Antibody variants against the growth inhibitor from Halobacteria

The target, the growth inhibitor from Halobacteria: MRDERCDVVIAVDPFRGDSSGRPFLIVGSEETPFHGEQYIALSLTTRTWYDERLPLNEGDWDDGGAPRSSSIMPWSVNSIDADLIERYQGRLGTDVVDEATTRLVEYVGPD

The starting antibody Fv, with VH and VL each numbered sequentially: VH: QVQLVQSGAEVKKPGASVKVSCKAFGYTFLDEISHWVRQAPGQGLEWVGWIIMQYGTTNYAQKFQGRVTMTRDTSISTAYMELSRLRSDDTAVYYCARSSVYDVDGVIWGQGTMVTVSS VL: DIQMTQSPSSVSASVGDRVTIACRASESIEKHVNWYQQRPGKAPQLLIYAADFLESGVPSRFSGSGSGTDFTLTINSLQPEDFATYYCQQDYSSRETFGGGTKLEIK

Modelled complex:
Amino acid sequence: MRDERCDVVIAVDPFRGDSSGRPFLIVGSEETPFHGEQYIALSLTTRTWYDERLPLNEGDWDDGGAPRSSSIMPWSVNSIDADLIERYQGRLGTDVVDEATTRLVEYVGPD
Amino acid sequence: QVQLVQSGAEVKKPGASVKVSCKAFGYTFLDEISHWVRQAPGQGLEWVGWIIMQYGTTNYAQKFQGRVTMTRDTSISTAYMELSRLRSDDTAVYYCARSSVYDVDGVIWGQGTMVTVSS
Amino acid sequence: DIQMTQSPSSVSASVGDRVTIACRASESIEKHVNWYQQRPGKAPQLLIYAADFLESGVPSRFSGSGSGTDFTLTINSLQPEDFATYYCQQDYSSRETFGGGTKLEIK
Repeated sequence: MRDERCDVVIAVDPFRGDSSGRPFLIVGSEETPFHGEQYIALSLTTRTWYDERLPLNEGDWDDGGAPRSSSIMPWSVNSIDADLIERYQGRLGTDVVDEATTRLVEYVGPD
Repeated sequence: QVQLVQSGAEVKKPGASVKVSCKAFGYTFLDEISHWVRQAPGQGLEWVGWIIMQYGTTNYAQKFQGRVTMTRDTSISTAYMELSRLRSDDTAVYYCARSSVYDVDGVIWGQGTMVTVSS
Repeated sequence: DIQMTQSPSSVSASVGDRVTIACRASESIEKHVNWYQQRPGKAPQLLIYAADFLESGVPSRFSGSGSGTDFTLTINSLQPEDFATYYCQQDYSSRETFGGGTKLEIK
């Protein structure tokens, strides 16, 4: 399965010491170097107290969904190796992914 | 297999300060929150505050504002809680706990540190 | 801050019994309630998170339910090792709070 921008994937978290992965939103385009082998992604959270989070509701999912109410963390950028992806969880609509990406760009610049 | 080890028991006089440490052994991560929870003898659990290990951002329970300071040293995976102007009702076991910044499941706890405040 | 009111404060029960412990939040916390078990002289251990998800390694006789303001922890077929104090805790707010605890005594 080829993963794409807007896909939410479950990837192994080597830091947690268990076999379960956690969700990441792919935001990197096909022009990213090594696309298909690694991905630029944003973390998701179930915590409600990060003011900067982008909350998701059921309507934001074009396909699939999350078992718990979740939010995108636009400041939490990761490079995810394709070999660590366990499964596809769902796909977010382009509107919310574009909003998350816009917030990321505001954090990194340029001025 | 991550284990939290706290500093040893402390006996303090009223008006003093105490600094409790909590070091993680095993694999450790910057994307964790260190929580502090205390328990007076025979009483329930009371949340003191937390610190985000990566950023040093803190949040404290209202009753401890101005008396508690939480810090960390990420190079040794250690969180600290300092409580000042101690009084006898601060006598408690002080626990640290670690969770991810994302979710609570998988939270781990230290063994607790007894702090006794007496004249 | 969000207050968590827990009842009963103590309960005595026999091995094999079903025990239910209640927790009420002062405002809606959706499903952001966790349940902890604390054995005497030990640190708390997470049992249930997000109201009804069982933590890894916790026996299936434990279950949670609820949403909004009213939550329950249920222990089916009580075992001798379940003698402990149980706390609910909300993490909906960044200022987390615990319930007052329920001491479970085995007859």

Nothing here was measured; every structure and every effect on binding is a prediction.

Variant 1. The VH F29S/I33Y variant was predicted to bind the target far better than the starting design. Both mutations sat in CDR-H1. VH I33 had only grazed target R47, W49 and Y50, whereas the tyrosine lay against R47 and W49 and hydrogen-bonded to W49 and Y50. VH S29 gave up the phenylalanine's contact with target F15, and VH Y27 settled against target R16. A ring tipped with a hydroxyl plausibly suited this aromatic, polar patch, although neither mutation was tried alone. Both were carried forward as the running best.

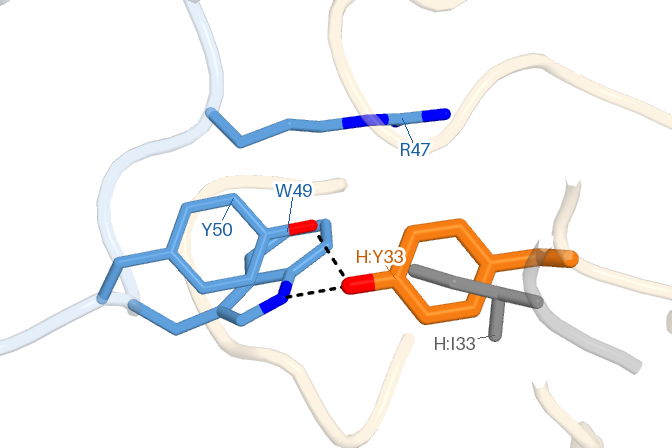
VH I33Y beside target R47, W49 and Y50, with the old side chain in gray, the new one in orange and the target's residues in blue. Only one of the repeated predictions is pictured each time, with dashes for its possible hydrogen bonds; the description keeps to bonds found in a majority of the models.

Variant 2. Next came VH E32Q/V104Q with VL F53Q. Predicted affinity held about level, and the running best stood. In CDR-H1, VH Q32 lost the glutamate's salt bridge to target R16, while in CDR-L2, VL Q53 lost the ring's packing against target P67 and R68. Salt bridges from VH D103 to target R22 and from VH D105 to target R68 also went. In CDR-H3, however, VH Q104 added hydrogen bonds to target T46 and R68, so gains and losses may have cancelled.

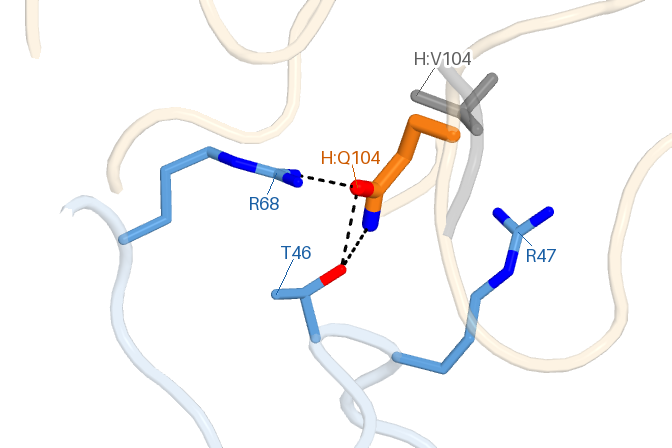
VH V104Q with target T46, R47 and R68.

Variant 3. In the predictions, VH S99R with VL F53E/S93D appeared to compromise binding severely, and the mutations were dropped. VH S99 in CDR-H3 had hydrogen-bonded to target R47, and arginine put a second positive charge next to that residue. VL E53 lost the packing against target P67 and R68, while VL D93 in CDR-L3 skimmed target W49 as the serine had. Salt bridges to target R16 and R22 disappeared too. Charge repulsion was a likely contributor, but its share could not be separated.

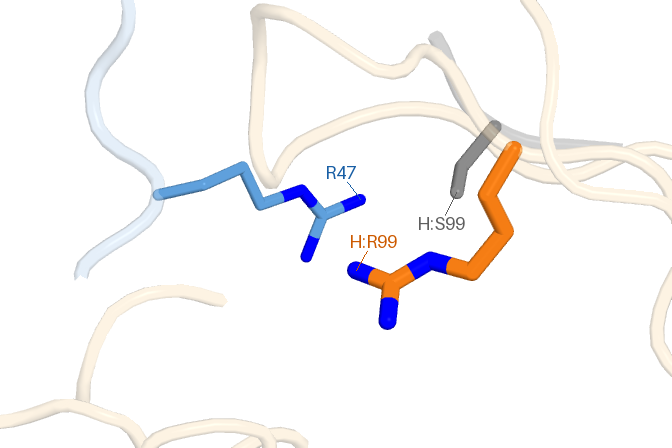
VH S99R next to target R47.

Variant 4. The binder bearing VH D103W fell far short of the running best in predicted binding and was set aside. This CDR-H3 aspartate had formed salt bridges with target R22 and R68, hydrogen bonds with target T46 and a backbone hydrogen bond with target R47. Tryptophan traded them all for packing against target R22, P23 and T46. A bulky neutral ring apparently could not replace a small acid between two arginines.

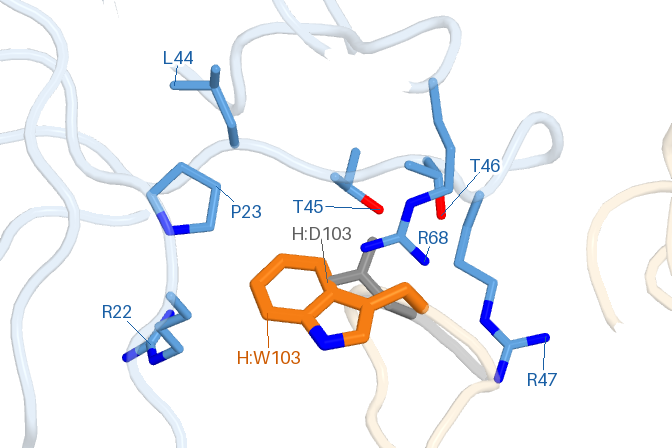
VH D103W among target residues including R22, P23, T46, R47 and R68.

Variant 5. The sequence containing VH D103Q and VL H32S was modelled as binding more loosely, and it was not kept. VH Q103 hydrogen-bonded to target T46 and R68 but had no charge for salt bridges. In CDR-L1, VL S32 replaced the histidine's packing against target T48 with a hydrogen bond. A few contacts formed elsewhere, but VL D91 lost its salt bridge to target R47. The result again suggested a preference for an acid at VH 103, though the VL mutation may have contributed.

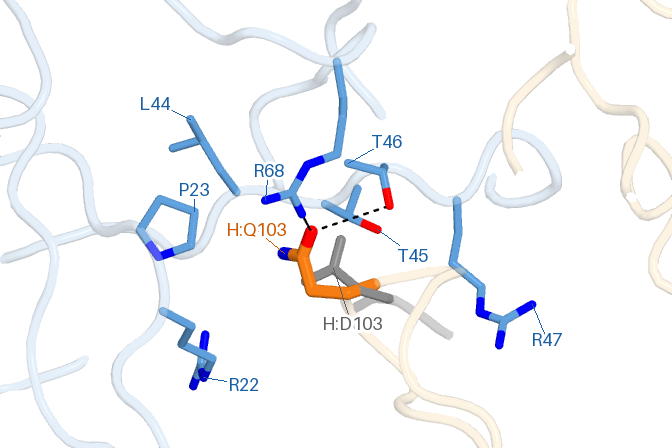
VH D103Q and its target neighbors, including R22, T46, R47 and R68.

Variant 6. The VH S100E/Y102S variant was predicted to bind far worse and was discarded. In CDR-H3, the backbone of VH S100 had hydrogen-bonded to target R47. VH Y102 had rested against target R22, S43, T45 and M73 while its backbone bonded to the target's T45 to R47 stretch. The variant could not be placed reliably on the target, so its contacts were unknown. Losing the ring, crowding the loop with glutamate, or both could have been responsible.

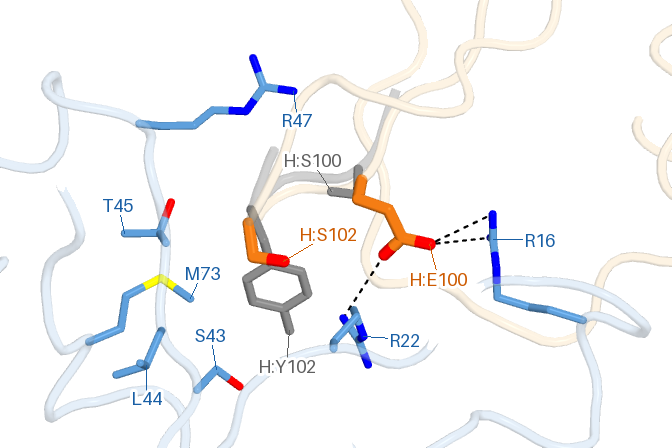
VH S100E/Y102S with target residues including R22, S43, T45, R47 and M73.

Variant 7. VH S100A was tried alone. Predicted affinity worsened sharply, so the serine stayed. Alanine kept the backbone hydrogen bond to target R47, and VH Y27 even gained contacts with target P14, F15 and R16. The contacts therefore did not explain the loss. One possibility is that the serine hydroxyl helped hold CDR-H3 in shape.

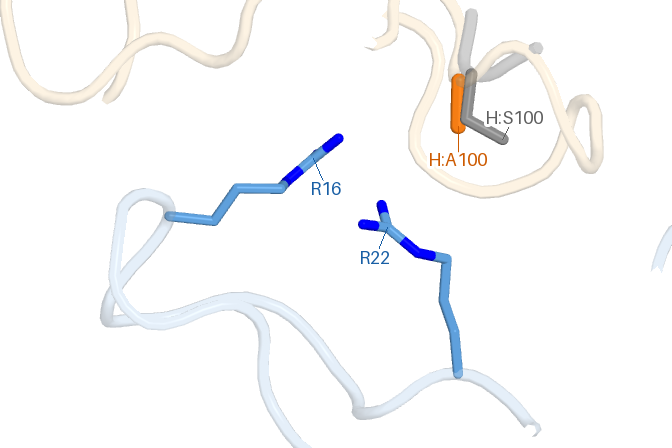
VH S100A shown with target R16 and R22.

Variant 8. As modelled, VH Y33K appeared to weaken binding greatly, and it was rejected. The tyrosine had packed against target R47 and W49 and hydrogen-bonded to W49 and Y50, but with lysine no dependable binding arrangement emerged. Removing the ring and bringing a positive charge toward target R47 probably both hurt. This single mutation showed that the choice of residue at VH 33 mattered in itself.

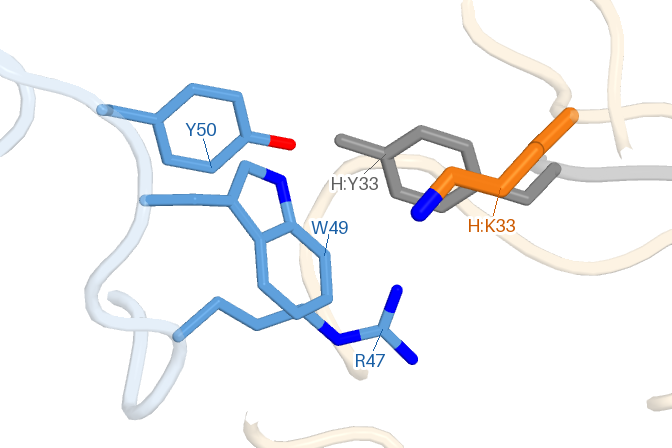
VH Y33K with target R47, W49 and Y50.

Variant 9. The binder bearing VH V101F and VL E96W underperformed the running best by a wide computed margin and went no further. VH V101 in CDR-H3 had made a backbone hydrogen bond to target Y50, and VL E96 in CDR-L3 had lightly brushed target R47 and W49. Two larger aromatic side chains may have overfilled this region, but the variant's position on the target was too uncertain to tell.

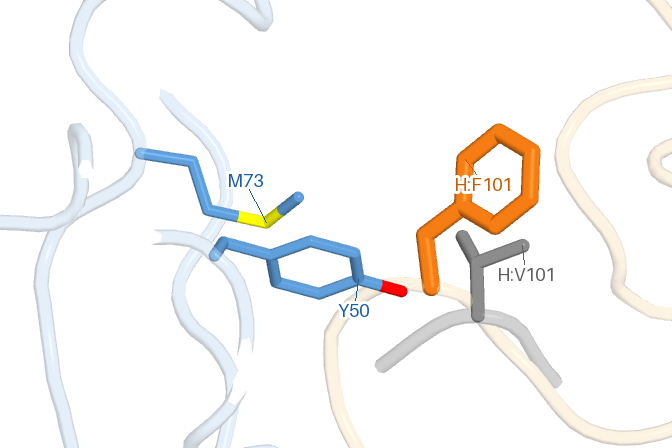
VH V101F, with the variant laid onto the earlier design's pose, near target Y50 and M73.

Variant 10. The sequence containing VH S99T and VL S94G bound with about the same predicted tightness, leaving the running best in place. VH T99 preserved the hydrogen bond to target R47, consistent with a small hydroxyl side chain suiting that spot. In CDR-L3, VL G94 kept only a slight touch on target W49, where the serine had packed. VH Y33 also stopped packing against target R47, with no evident net cost.

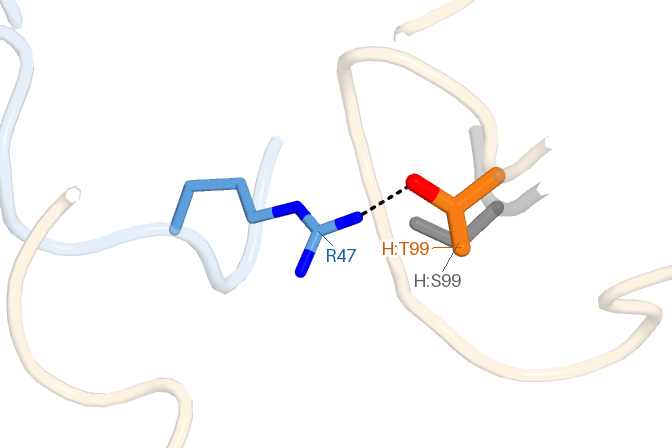
VH S99T beside target R47.

Variant 11. The VH V104S variant was predicted to bind the target better, and it became the running best. The valine had made only glancing contact with target R47, whereas serine hydrogen-bonded to target R68. Meanwhile, VH D103 and D105 lost their salt bridges to that arginine, and VH Y33 its packing against target R47. This mixed exchange did not fully explain the gain. A smaller, less greasy side chain may simply have fitted the polar surroundings more easily.

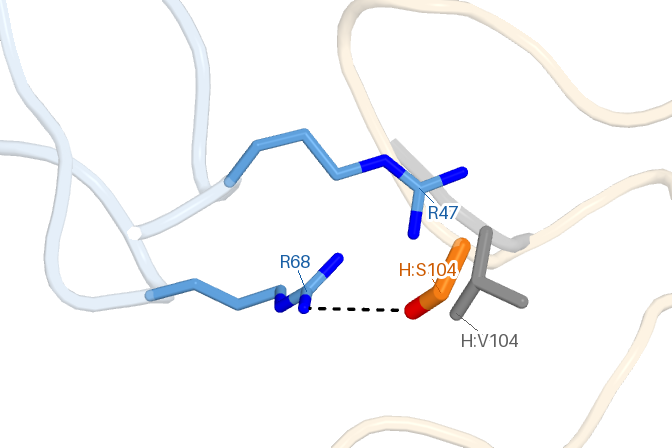
VH V104S with target R47 and R68.

Variant 12. VH Y102F/D103T was combined with VL S94P. Computed affinity dropped steeply, and none of the mutations was retained. VH F102 reproduced the tyrosine's contacts, including those with target R22, S43 and M73, and VL P94 still sat against target W49. VH T103, however, lost the salt bridge to target R22 and the hydrogen bonds to target T46. That made the missing aspartate the likeliest cause, in line with the earlier replacements there.

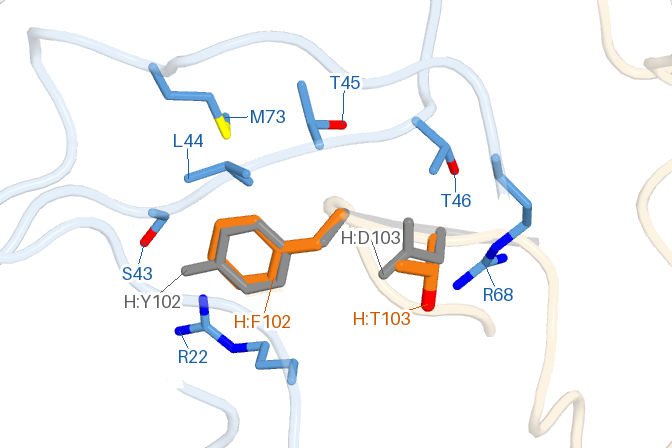
VH Y102F/D103T among target residues including R22, S43, T46 and M73.

Variant 13. In the predictions, VH Y27N/I52M/Y55V appeared to boost binding, and all three mutations entered the running best. In CDR-H1, VH Y27 had leaned on target R16, while asparagine only skirted target F15, R16 and G17. VH positions 52 and 55 in CDR-H2 had no consistent contact with the target before or after. The contacts offered no explanation, and no single mutation could be credited.

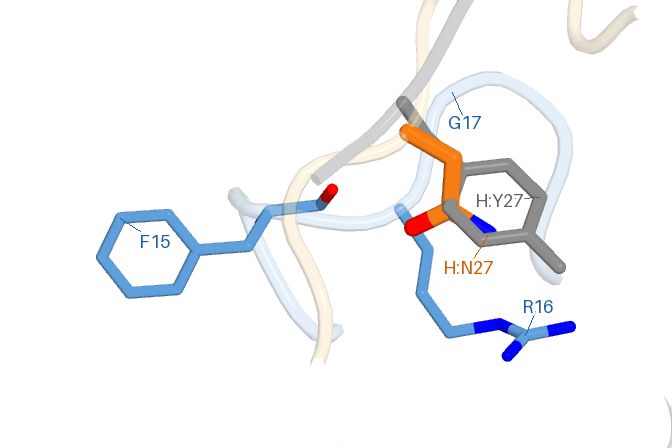
VH Y27N near target F15, R16 and G17.

Variant 14. The binder bearing VH S104P was predicted to perform like the running best, so serine was retained. In the running best, VH S104 now only grazed target T46, R47 and R68, and proline did the same. Since proline has no hydroxyl, the serine's earlier hydrogen bond to target R68 seemed dispensable.

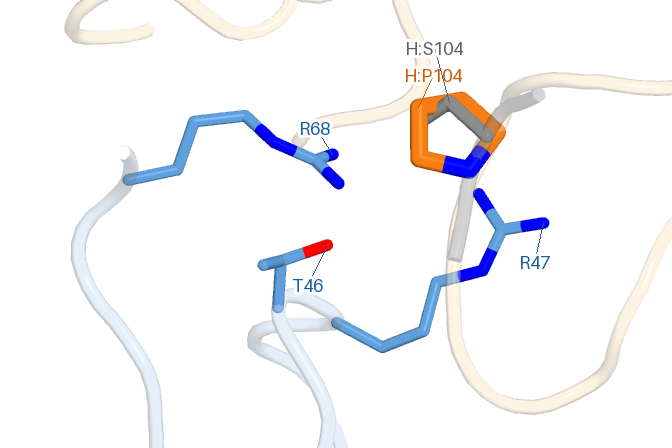
VH S104P alongside target T46, R47 and R68.

Variant 15. The sequence containing VH T28A/S104A bound with essentially unchanged tightness in the model and was not adopted. In CDR-H1, VH A28 lost the threonine's backbone-to-backbone hydrogen bond with target F15. VH A104 lightly touched target T46 and R47, and VH D103 regained its salt bridge to target R68. The changes may have offset each other, and the result fitted the idea that several compact residues could serve at VH 104.

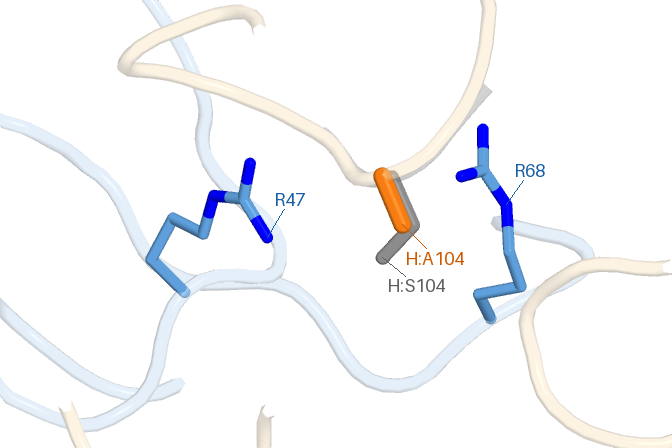
VH S104A with target R47 and R68.

Variant 16. The next mutations were VL H32Q/S94P. Predicted affinity was maintained, and the running best did not change. VL Q32 lay against target T48 and VL P94 against target W49, as their predecessors had. VL Y92 lost its contacts with target T48, while VH Y33 picked up packing against target R47 and VL Y49 against target R68. This side of the interface seemed able to absorb small rearrangements.

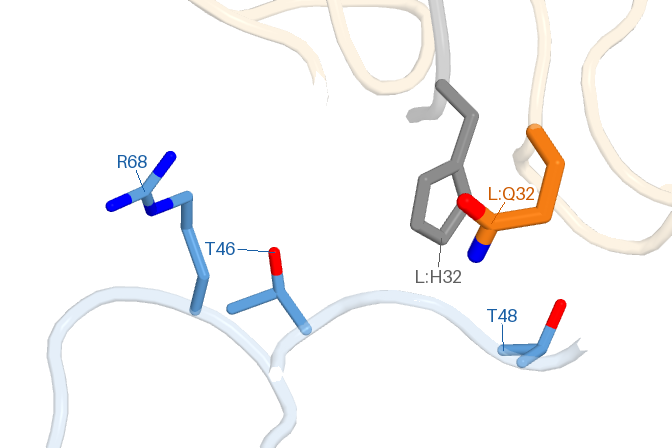
VL H32Q near target T46, T48 and R68.

Variant 17. As computed, VL Y92L appeared to be neutral for binding, and the tyrosine stayed. At this CDR-L3 position, leucine kept both the packing and the backbone hydrogen bond with target T48. A backbone bond needs no particular side chain, and leucine apparently offered enough surface to stand in for the ring.

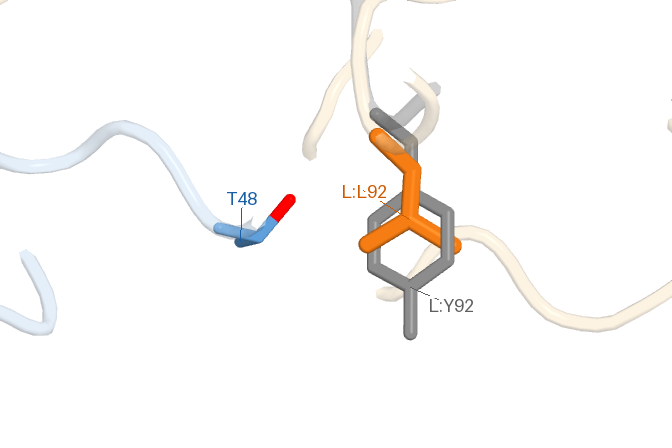
VL Y92L beside target T48.

The best design overall was variant 13, which carried VH Y27N/F29S/I33Y/I52M/Y55V/V104S and an unchanged VL. It was predicted to bind far better than the start, and its interface was modelled with confidence.

Its sequence: VH: QVQLVQSGAEVKKPGASVKVSCKAFGNTSLDEYSHWVRQAPGQGLEWVGWIMMQVGTTNYAQKFQGRVTMTRDTSISTAYMELSRLRSDDTAVYYCARSSVYDSDGVIWGQGTMVTVSS VL: DIQMTQSPSSVSASVGDRVTIACRASESIEKHVNWYQQRPGKAPQLLIYAADFLESGVPSRFSGSGSGTDFTLTINSLQPEDFATYYCQQDYSSRETFGGGTKLEIK

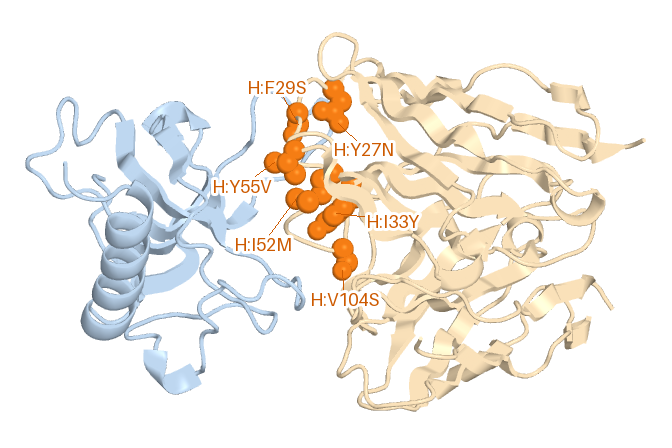
The whole final complex, with the target in pale blue, the binder in pale orange and the side chains that differ from the start as orange spheres.

The predictions favored a binder that gripped the target's T45 to Y50 loop and nearby R22, mainly through CDR-H3. They favored aspartate at VH 103, to pair with target R22 and hydrogen-bond to target T46, and serine at VH 100, for reasons the contacts left open. The rest of that grip came from a small hydroxyl side chain at VH 99 facing target R47, the backbone of VH V101 at target Y50, and an aromatic ring at VH 102 against target R22, S43 and M73. From CDR-H1, tyrosine at VH 33 was the preferred partner for target W49 and Y50, while VL D91 supplied an acid for target R47.

There was more freedom at VH 104, where serine, proline and alanine fared alike, and at VL 32, 92 and 94 around target T48 and W49. The predictions argued against replacing VH D103 or S100 and against placing positive charge near target R47. Less certainly, because those mutations came in pairs, they also argued against removing the ring at VH 102 or adding bulky aromatics at VH 101 and VL 96.